The target was the head-tail adaptor protein from Robiginitomaculaceae.

Target sequence: MIGRMRARVGLYSPETIADDLGGTITSWTFRHAIWAAIKPKAISETRENGRLSVTQTYLVVIRYTSRFPERARLVWNGRILRVVAASDPDTRGERLHLICEEESQ

Starting antibody Fv, numbered sequentially along each chain: VH: QVQLVQSGAEVKKPGSSVKVSCKASGGSFDTDFLIWVRQAPGQGLEWMGRIFPLFGATNYAQKFQGRVTITADKSTTTAYMELSSLRSEDTAVYYCAREADRYDEYVIEDWGQGTLVTVSS VL: DIQMTQSPSTLSASVGDRVTITCRASQSIYFDLAWYQQKPGKAPKLLIYKASTLQSGVPSRFSGSGSGTEFTLTISSLQPDDFATYYCQQDDWSRLTFGQGTKLEIK

Computed backbone of the complex, before any changes:
Amino acid sequence: MIGRMRARVGLYSPETIADDLGGTITSWTFRHAIWAAIKPKAISETRENGRLSVTQTYLVVIRYTSRFPERARLVWNGRILRVVAASDPDTRGERLHLICEEESQ
Amino acid sequence: QVQLVQSGAEVKKPGSSVKVSCKASGGSFDTDFLIWVRQAPGQGLEWMGRIFPLFGATNYAQKFQGRVTITADKSTTTAYMELSSLRSEDTAVYYCAREADRYDEYVIEDWGQGTLVTVSS
Amino acid sequence: DIQMTQSPSTLSASVGDRVTITCRASQSIYFDLAWYQQKPGKAPKLLIYKASTLQSGVPSRFSGSGSGTEFTLTISSLQPDDFATYYCQQDDWSRLTFGQGTKLEIK
């Protein structure tokens, strides 16, 4: 299987949109498709009501942007990744390192 | 070279719907945005919405929310824009266009030839 | 949606003139602004993106500047081929909006 070394992810964030009645609606809004390097990191297991639940953690590296949303969700290969933390570890303004947890199996 | 070929002109009555197609060739269909922009006679450009075919993700302009549906068929590399509840004000040339991927940004590089939709009673 | 207001709506100028077209956003769009040129009967052509980056093949007499809510397109020495309608376009990382256009006419 030959493909790109880079992964393509969909970026989503919450958005509050005014409606015609003077109120607001909040939903997960698609923002952009971004290129990312994705590396699996850790698996954690949780048992609830006799069910095994598995959480996979990923390191997701993207180009730096000051516009990265405070709350974010990534979609990659049908997986939903909740962004737990974002950092610029070398403070050079070149890359963002995103720590993500997969929300479901 | 990317080419975008749209379906032909249509004449519609008020209250009906129109579905315009946009066939893409020569590029990466599912990893680019396809957008829809209209231009009424003598008027400016008006963005209607977009789709990212890989995810099926869409965004719509607030003015058209609820009336416009944008879809894509990856197997035929064709995008569709359907506008319902047509009014005479919807008479316009409807363009599809492609936002080309350039690493960390998108640029609108390619436009279809346009499709005239005329809404009259 | 973010409102984009261009000024002037119509601009008359002569070959060789320096012209400036402005575009104002109703809220900050950072640097996510593009400029397009459209001639009658043709689809728009990209000139500038990310507020100031010149598209490949566009003459260097075109330049863009600005950030946040205020942006300008400048043509340093107007040529006969530059008489057209110009549009700004914003990207707020979900929805796009065009300005109403500026028609640049020969004086």

All structures and binding outcomes described here were computational predictions, not measurements.

## Round 1

VH p.Ala57Leu with VL p.Asp32Ala was predicted to be highly damaging relative to the starting design. VH Ala57 had rested against target Phe30, and VL Asp32 had formed a salt bridge with target Arg67. The variant could not be placed reliably, perhaps through crowding at the first site, loss of charge at the second, or both.

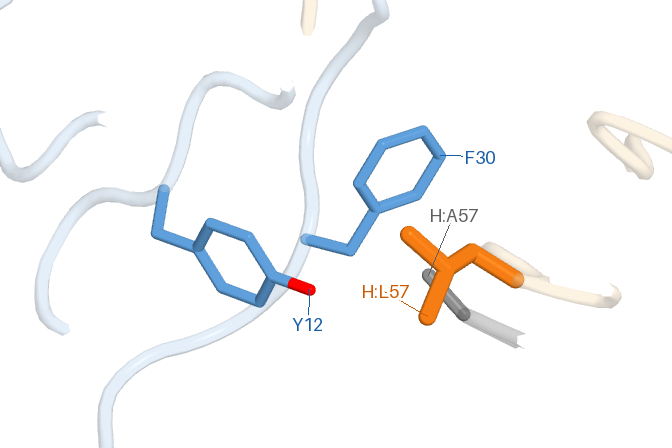
VH p.Ala57Leu, with the old side chain gray, the new one orange, and target Tyr12 and Phe30 blue. Dashes in these pictures mark polar contacts in a single prediction; the text goes by what most predictions agree on, which may be fewer bonds.

## Round 2

VH p.Ala57Tyr with VL p.Asp32Gln also had a strongly negative predicted effect. No dependable binding mode emerged. Tyrosine needs far more room than alanine beside target Phe30, and glutamine cannot form a salt bridge with target Arg67, so either could have been responsible.

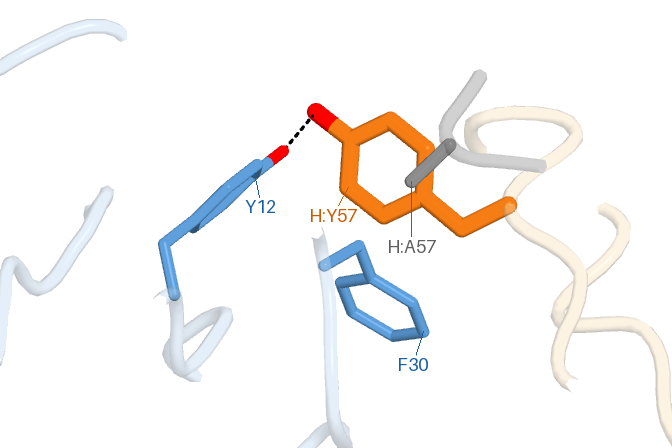
VH p.Ala57Tyr beside target Tyr12 and Phe30.

## Round 3

VH p.Asp101Glu and VL p.Tyr30Trp were predicted to be tolerated, but were not kept. VH Glu101 preserved the salt bridge to target Arg8 and hydrogen bond to Trp35, and also paired with target Arg63. VL Trp30 still lay against target Arg67 and reached Ser66. Both conserved the original chemistry, and the added contacts brought no evident benefit.

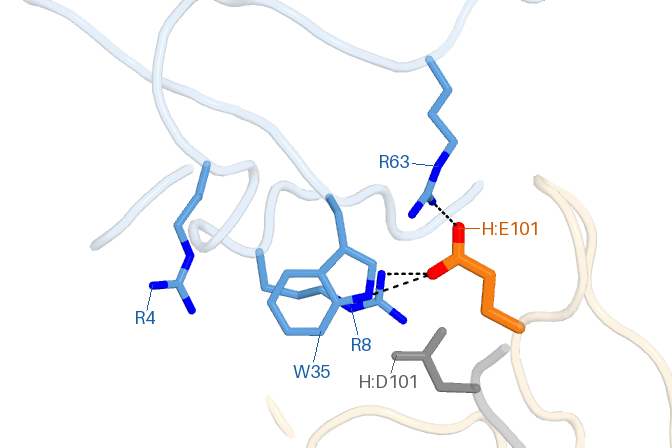
VH p.Asp101Glu with target Arg4, Arg8, Trp35 and Arg63.

## Round 4

For VH p.Ala57Ile with VH p.Asp101Leu, the predicted effect was strongly negative. The modelled complex became uncertain. Isoleucine added bulk near target Phe30, while nonpolar leucine could reproduce neither of the aspartate's bonds to target Arg8 and Trp35.

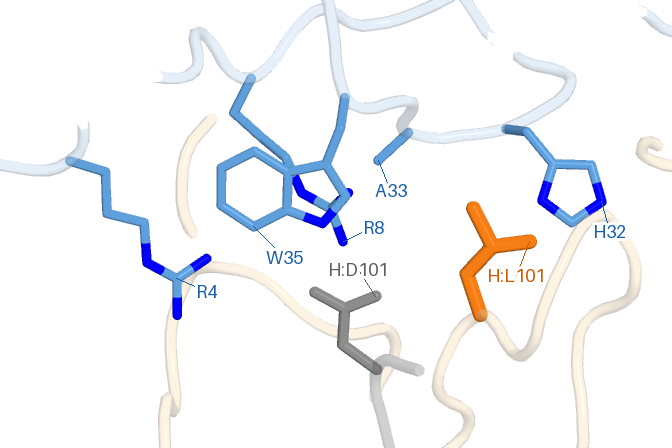
VH p.Asp101Leu overlaid on the earlier pose, with target Arg4, Arg8, His32, Ala33 and Trp35.

## Round 5

Combining VH p.Phe55Trp and VH p.Tyr103Phe had a neutral predicted effect, and neither was retained. VH Trp55 still covered target Arg8, Val9, Gly10 and Phe30 and added Ala33, while VH position 103, previously unengaged, grazed target Arg63. Contacts lost by VH Arg50, Phe52 and Leu54 may have offset any gain.

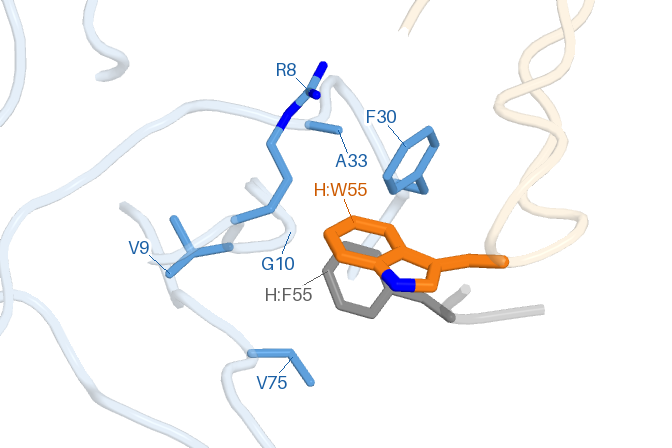
VH p.Phe55Trp with target Arg8, Val9, Gly10, Phe30 and Ala33.

## Round 6

The VH mutations p.Asp32Tyr, p.Phe33Tyr, p.Tyr103Asp and p.Asp104Asn were predicted to be tolerated together, leaving the running best unchanged. VH Tyr33 added hydrogen bonds to target His32 and the Ala33 backbone. VH Asn104 exchanged a salt bridge with target Arg63 for contacts with Ile34 and Trp35, VH Asp103 met target Arg63, and VH position 32 stayed unengaged. Losses elsewhere, including the salt bridge from VL Arg95 to target Glu15, possibly balanced these additions.

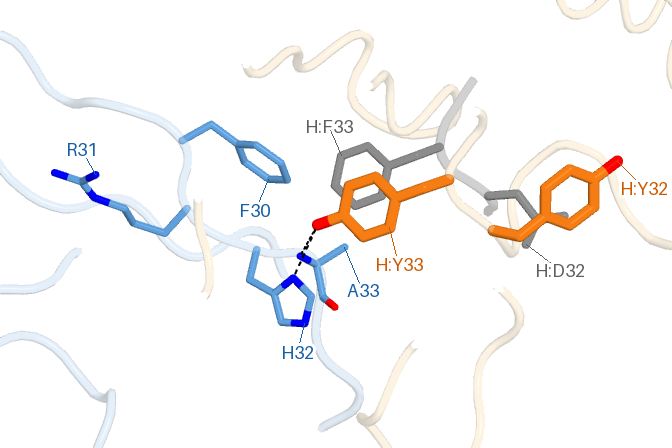
VH p.Phe33Tyr and p.Asp32Tyr with target Phe30, Arg31, His32 and Ala33.

## Round 7

Alone, VL p.Asp91Tyr was predicted to be tolerated, and it was not adopted. The aspartate had only brushed target His32 and Arg67, and the tyrosine made no lasting contact, suggesting a peripheral position.

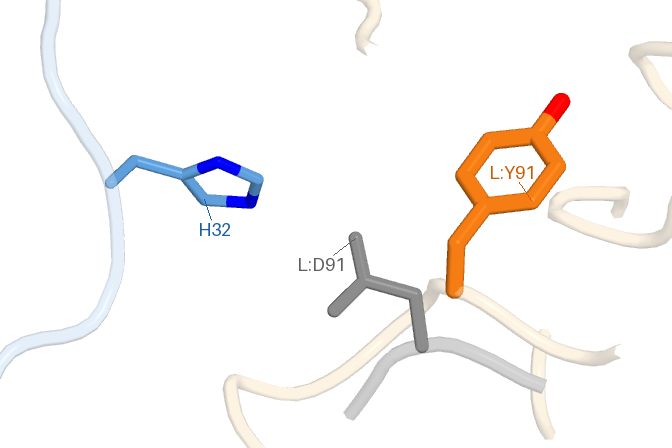
VL p.Asp91Tyr with target His32.

## Round 8

A strongly negative predicted effect followed VH p.Ala57Phe, p.Asp101Leu, p.Tyr103Asp and p.Tyr106Arg. VH Tyr106 had contacted target Arg8, His32 and Ala33, but without a reliable complex its replacement could not be assessed. Enlarging VH Ala57 and removing the acid at VH position 101, as in round 4, might have sufficed to explain the result.

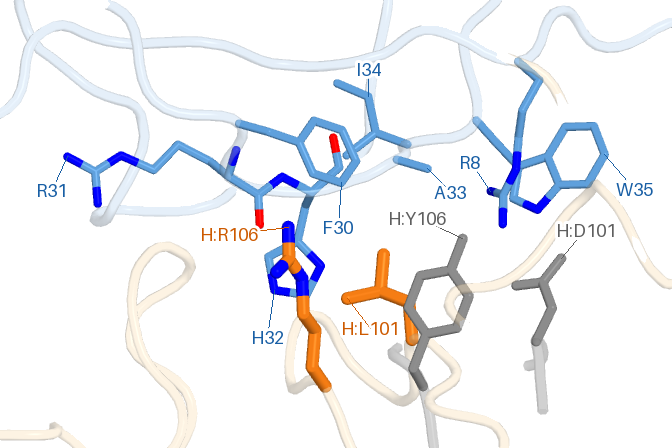
VH p.Tyr106Arg and p.Asp101Leu overlaid on the earlier pose, with target Arg8, His32, Ala33 and Trp35.

## Round 9

VH p.Phe55Arg together with VL p.Tyr30Leu, p.Trp93Gln and p.Ser94Asp was predicted to be severely damaging. The binder had no well-defined placement. Aromatic rings had been removed, including that of VL Trp93, which had spanned target Leu11, His32, Thr65 and Arg67. Lost packing was a plausible cause, although no mutation was isolated.

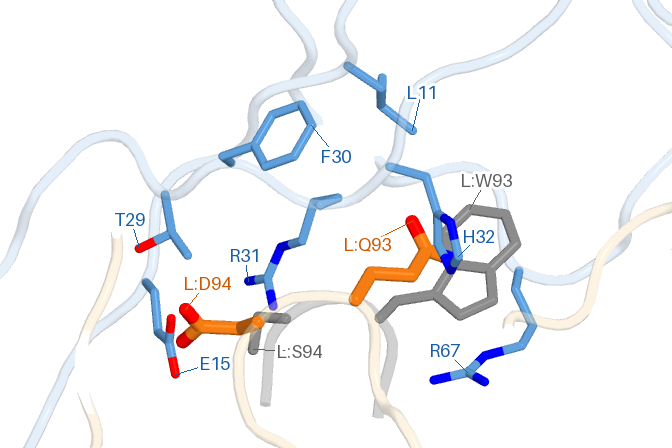
VL p.Trp93Gln and p.Ser94Asp overlaid on the earlier pose, with target Leu11, Glu15, Arg31, His32 and Arg67.

## Round 10

VH p.Asp104Tyr was predicted to be advantageous and became part of the running best. This CDR-H3 aspartate had formed a salt bridge with target Arg63. Tyrosine instead lay against target His32, Ile34, Arg63 and Thr65 and hydrogen-bonded to the Arg63 backbone. Its broader packing apparently outweighed both the lost charge pair and hydrogen bonds given up by VH Arg50 and Tyr106.

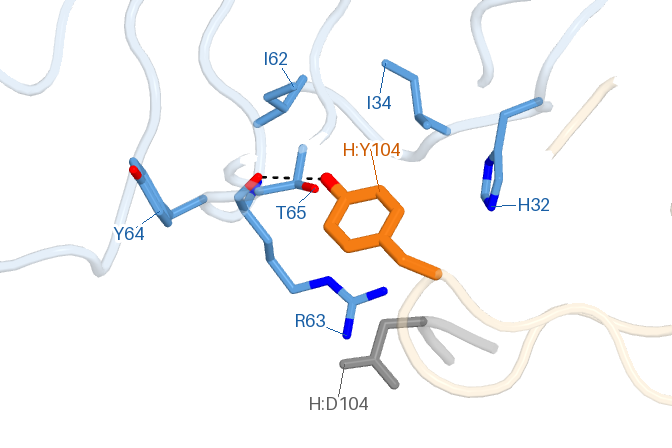
VH p.Asp104Tyr, the old binder overlaid on the new pose, with target His32, Ile34, Arg63 and Thr65.

## Round 11

The predicted effect of VH p.Tyr106Leu with VL p.Ser94Asp was strongly negative. VH Leu106 stayed against target His32 but lost the hydrogen bond to the Ala33 backbone, while VL Asp94 turned a hydrogen bond with target Arg31 into a salt bridge. VH Phe55 and Asn59 also lost contacts as others formed. These mixed changes did not clearly explain so large a decline.

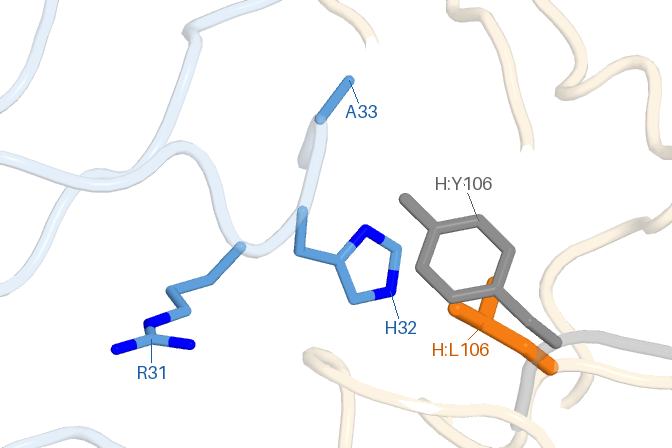
VH p.Tyr106Leu with target Arg31, His32 and Ala33.

## Round 12

Paired, VH p.Phe33Ser and VH p.Asn59Tyr were predicted to be damaging. VH Tyr59 kept the hydrogen bond to the target Phe30 backbone and added packing against Thr29 and Phe30, whereas VH Ser33 no longer reached target Phe30. Removal of that aromatic contact seemed the likelier cause, but was not tested alone.

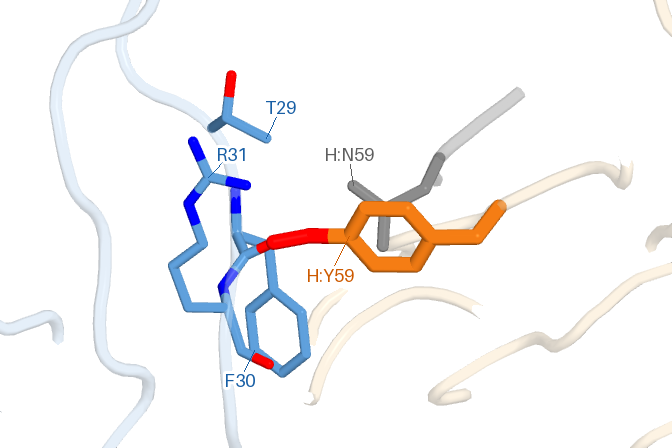
VH p.Asn59Tyr with target Thr29, Phe30 and Arg31.

## Round 13

By itself, VH p.Ala57Thr was predicted to be highly damaging. Threonine still touched target Phe30, and only the contact between VH Leu54 and target Arg8 disappeared, which explained little. Since every variant with a larger residue here fared badly, this CDR-H2 site probably had room for little more than a methyl group.

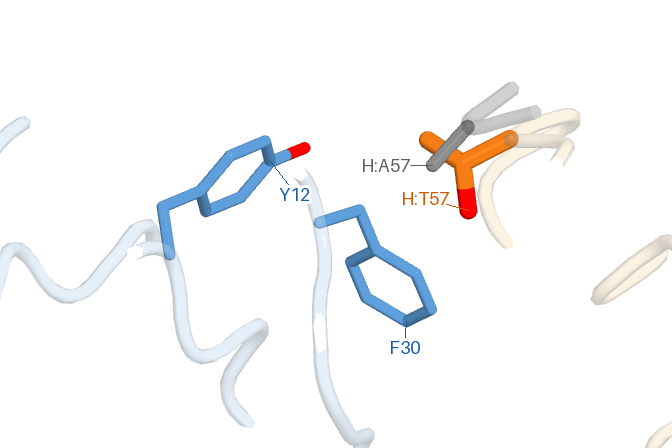
VH p.Ala57Thr beside target Tyr12 and Phe30.

## Round 14

VH p.Phe55Lys with VL p.Asp91Gln produced a large negative predicted effect. No trustworthy complex was obtained. VL Asp91 had only skimmed target Arg67 and had accepted tyrosine earlier, so suspicion fell on the lysine, which replaced a flat ring with a positive charge near target Arg8.

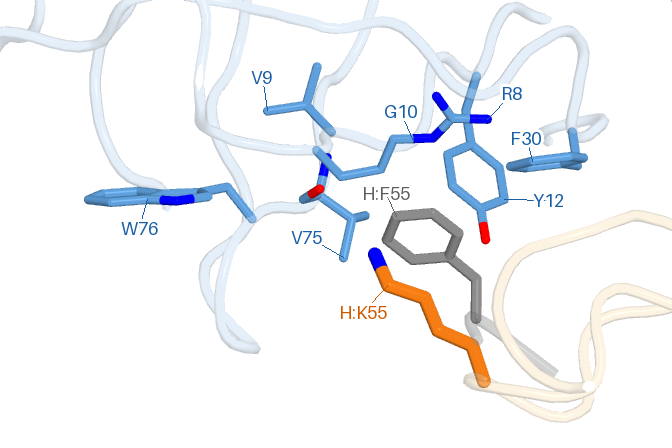
VH p.Phe55Lys overlaid on the earlier pose, with target Arg8, Val9, Gly10 and Phe30.

## Round 15

For VL p.Asp92Arg, the predicted effect was negative. The aspartate had made marginal contact with target Arg67. The new arginine hydrogen-bonded to it through its own backbone but brought like charges together, and repulsion presumably outweighed the hydrogen bonds gained here and elsewhere.

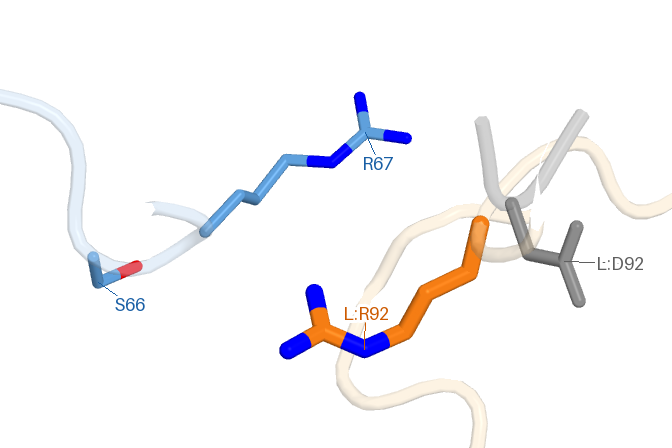
VL p.Asp92Arg with target Ser66 and Arg67.

## Round 16

VH p.Tyr106Ile with VL p.Ser94Ala had a positive predicted effect, and both were carried forward. VH Ile106 scarcely reached target His32 and lost the bond to Ala33, while VL Ala94 lay against target Arg31 without serine's hydrogen bond. Meanwhile VH Arg50 regained the target Arg31 backbone and VH Phe55 reached target Ala33, so neighbouring residues may have settled more favorably. The contrast with round 11 cast doubt on aspartate at VL position 94, although leucine and isoleucine also differ in shape.

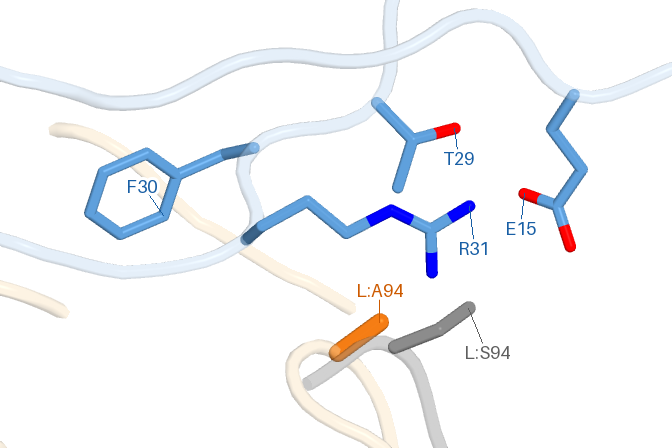
VL p.Ser94Ala with target Glu15, Thr29, Phe30 and Arg31.

## Round 17

The VH set p.Thr31Asp, p.Phe33Tyr, p.Ile106Arg and p.Val107Pro was predicted to be advantageous and was retained. VH Tyr33 kept its ring against target Phe30 and added a hydrogen bond to the Ala33 backbone. VH Arg106 lay along target His32 and bonded to the Arg31 backbone in place of VH Arg50. VH Asp31 lost a backbone hydrogen bond to target Arg8, VH Asp101 re-formed its salt bridge with that residue, and VH position 107 remained unengaged. The new bonds to the target backbone plausibly helped, but no single mutation could be credited.

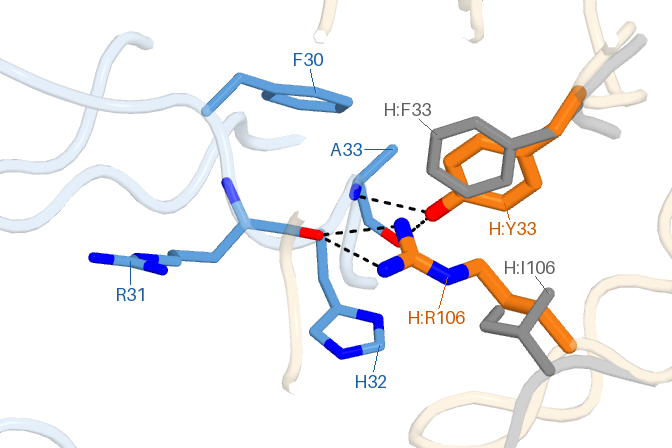
VH p.Phe33Tyr and p.Ile106Arg with target Phe30, Arg31, His32 and Ala33.

## Resulting design

The round 17 variant was the overall best, predicted to be far better than the start. It carried VH p.Thr31Asp, p.Phe33Tyr, p.Asp104Tyr, p.Tyr106Arg and p.Val107Pro, plus VL p.Ser94Ala.

Final sequence: VH: QVQLVQSGAEVKKPGSSVKVSCKASGGSFDDDYLIWVRQAPGQGLEWMGRIFPLFGATNYAQKFQGRVTITADKSTTTAYMELSSLRSEDTAVYYCAREADRYYERPIEDWGQGTLVTVSS VL: DIQMTQSPSTLSASVGDRVTITCRASQSIYFDLAWYQQKPGKAPKLLIYKASTLQSGVPSRFSGSGSGTEFTLTISSLQPDDFATYYCQQDDWARLTFGQGTKLEIK

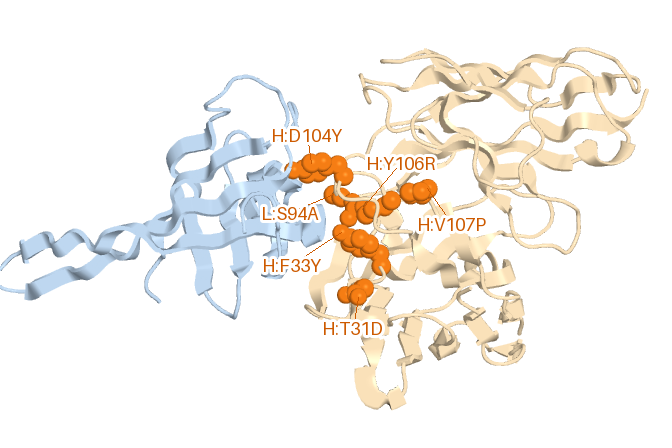
The final complex, with the target pale blue, the binder pale orange and side chains differing from the start as orange spheres.

In this confidently modelled interface, the predictions favored aromatic packing combined with hydrogen bonds to the backbone of the target's strands. VH Tyr33 and Phe52 engaged target Phe30 and Ala33, VH Phe55 covered target Arg8 to Gly10, and VL Trp93 spanned target Leu11, Arg31, His32, Thr65 and Arg67. VH Tyr104, against target Arg63 and Thr65, was the only improvement isolated by a single mutation. The unmutated VH Tyr103 had come to contact target His32, Ile34, Trp35 and Arg63, while VH Asn59 and Arg106 supplied further bonds to the target backbone.

The predictions also favored complementary charges: VH Asp101 facing target Arg8, VL Asp32 facing target Arg67, and VL Arg95 facing target Glu15. Small side chains suited VH position 57 and, less certainly, VL position 94. Combined mutations argued against removing those acids, placing aspartate at VL position 94, or stripping the rings from VH positions 33 and 55 or VL positions 30 and 93. The clearest predicted liabilities were a positive charge at VL position 92, beside target Arg67, and a residue larger than alanine at VH position 57.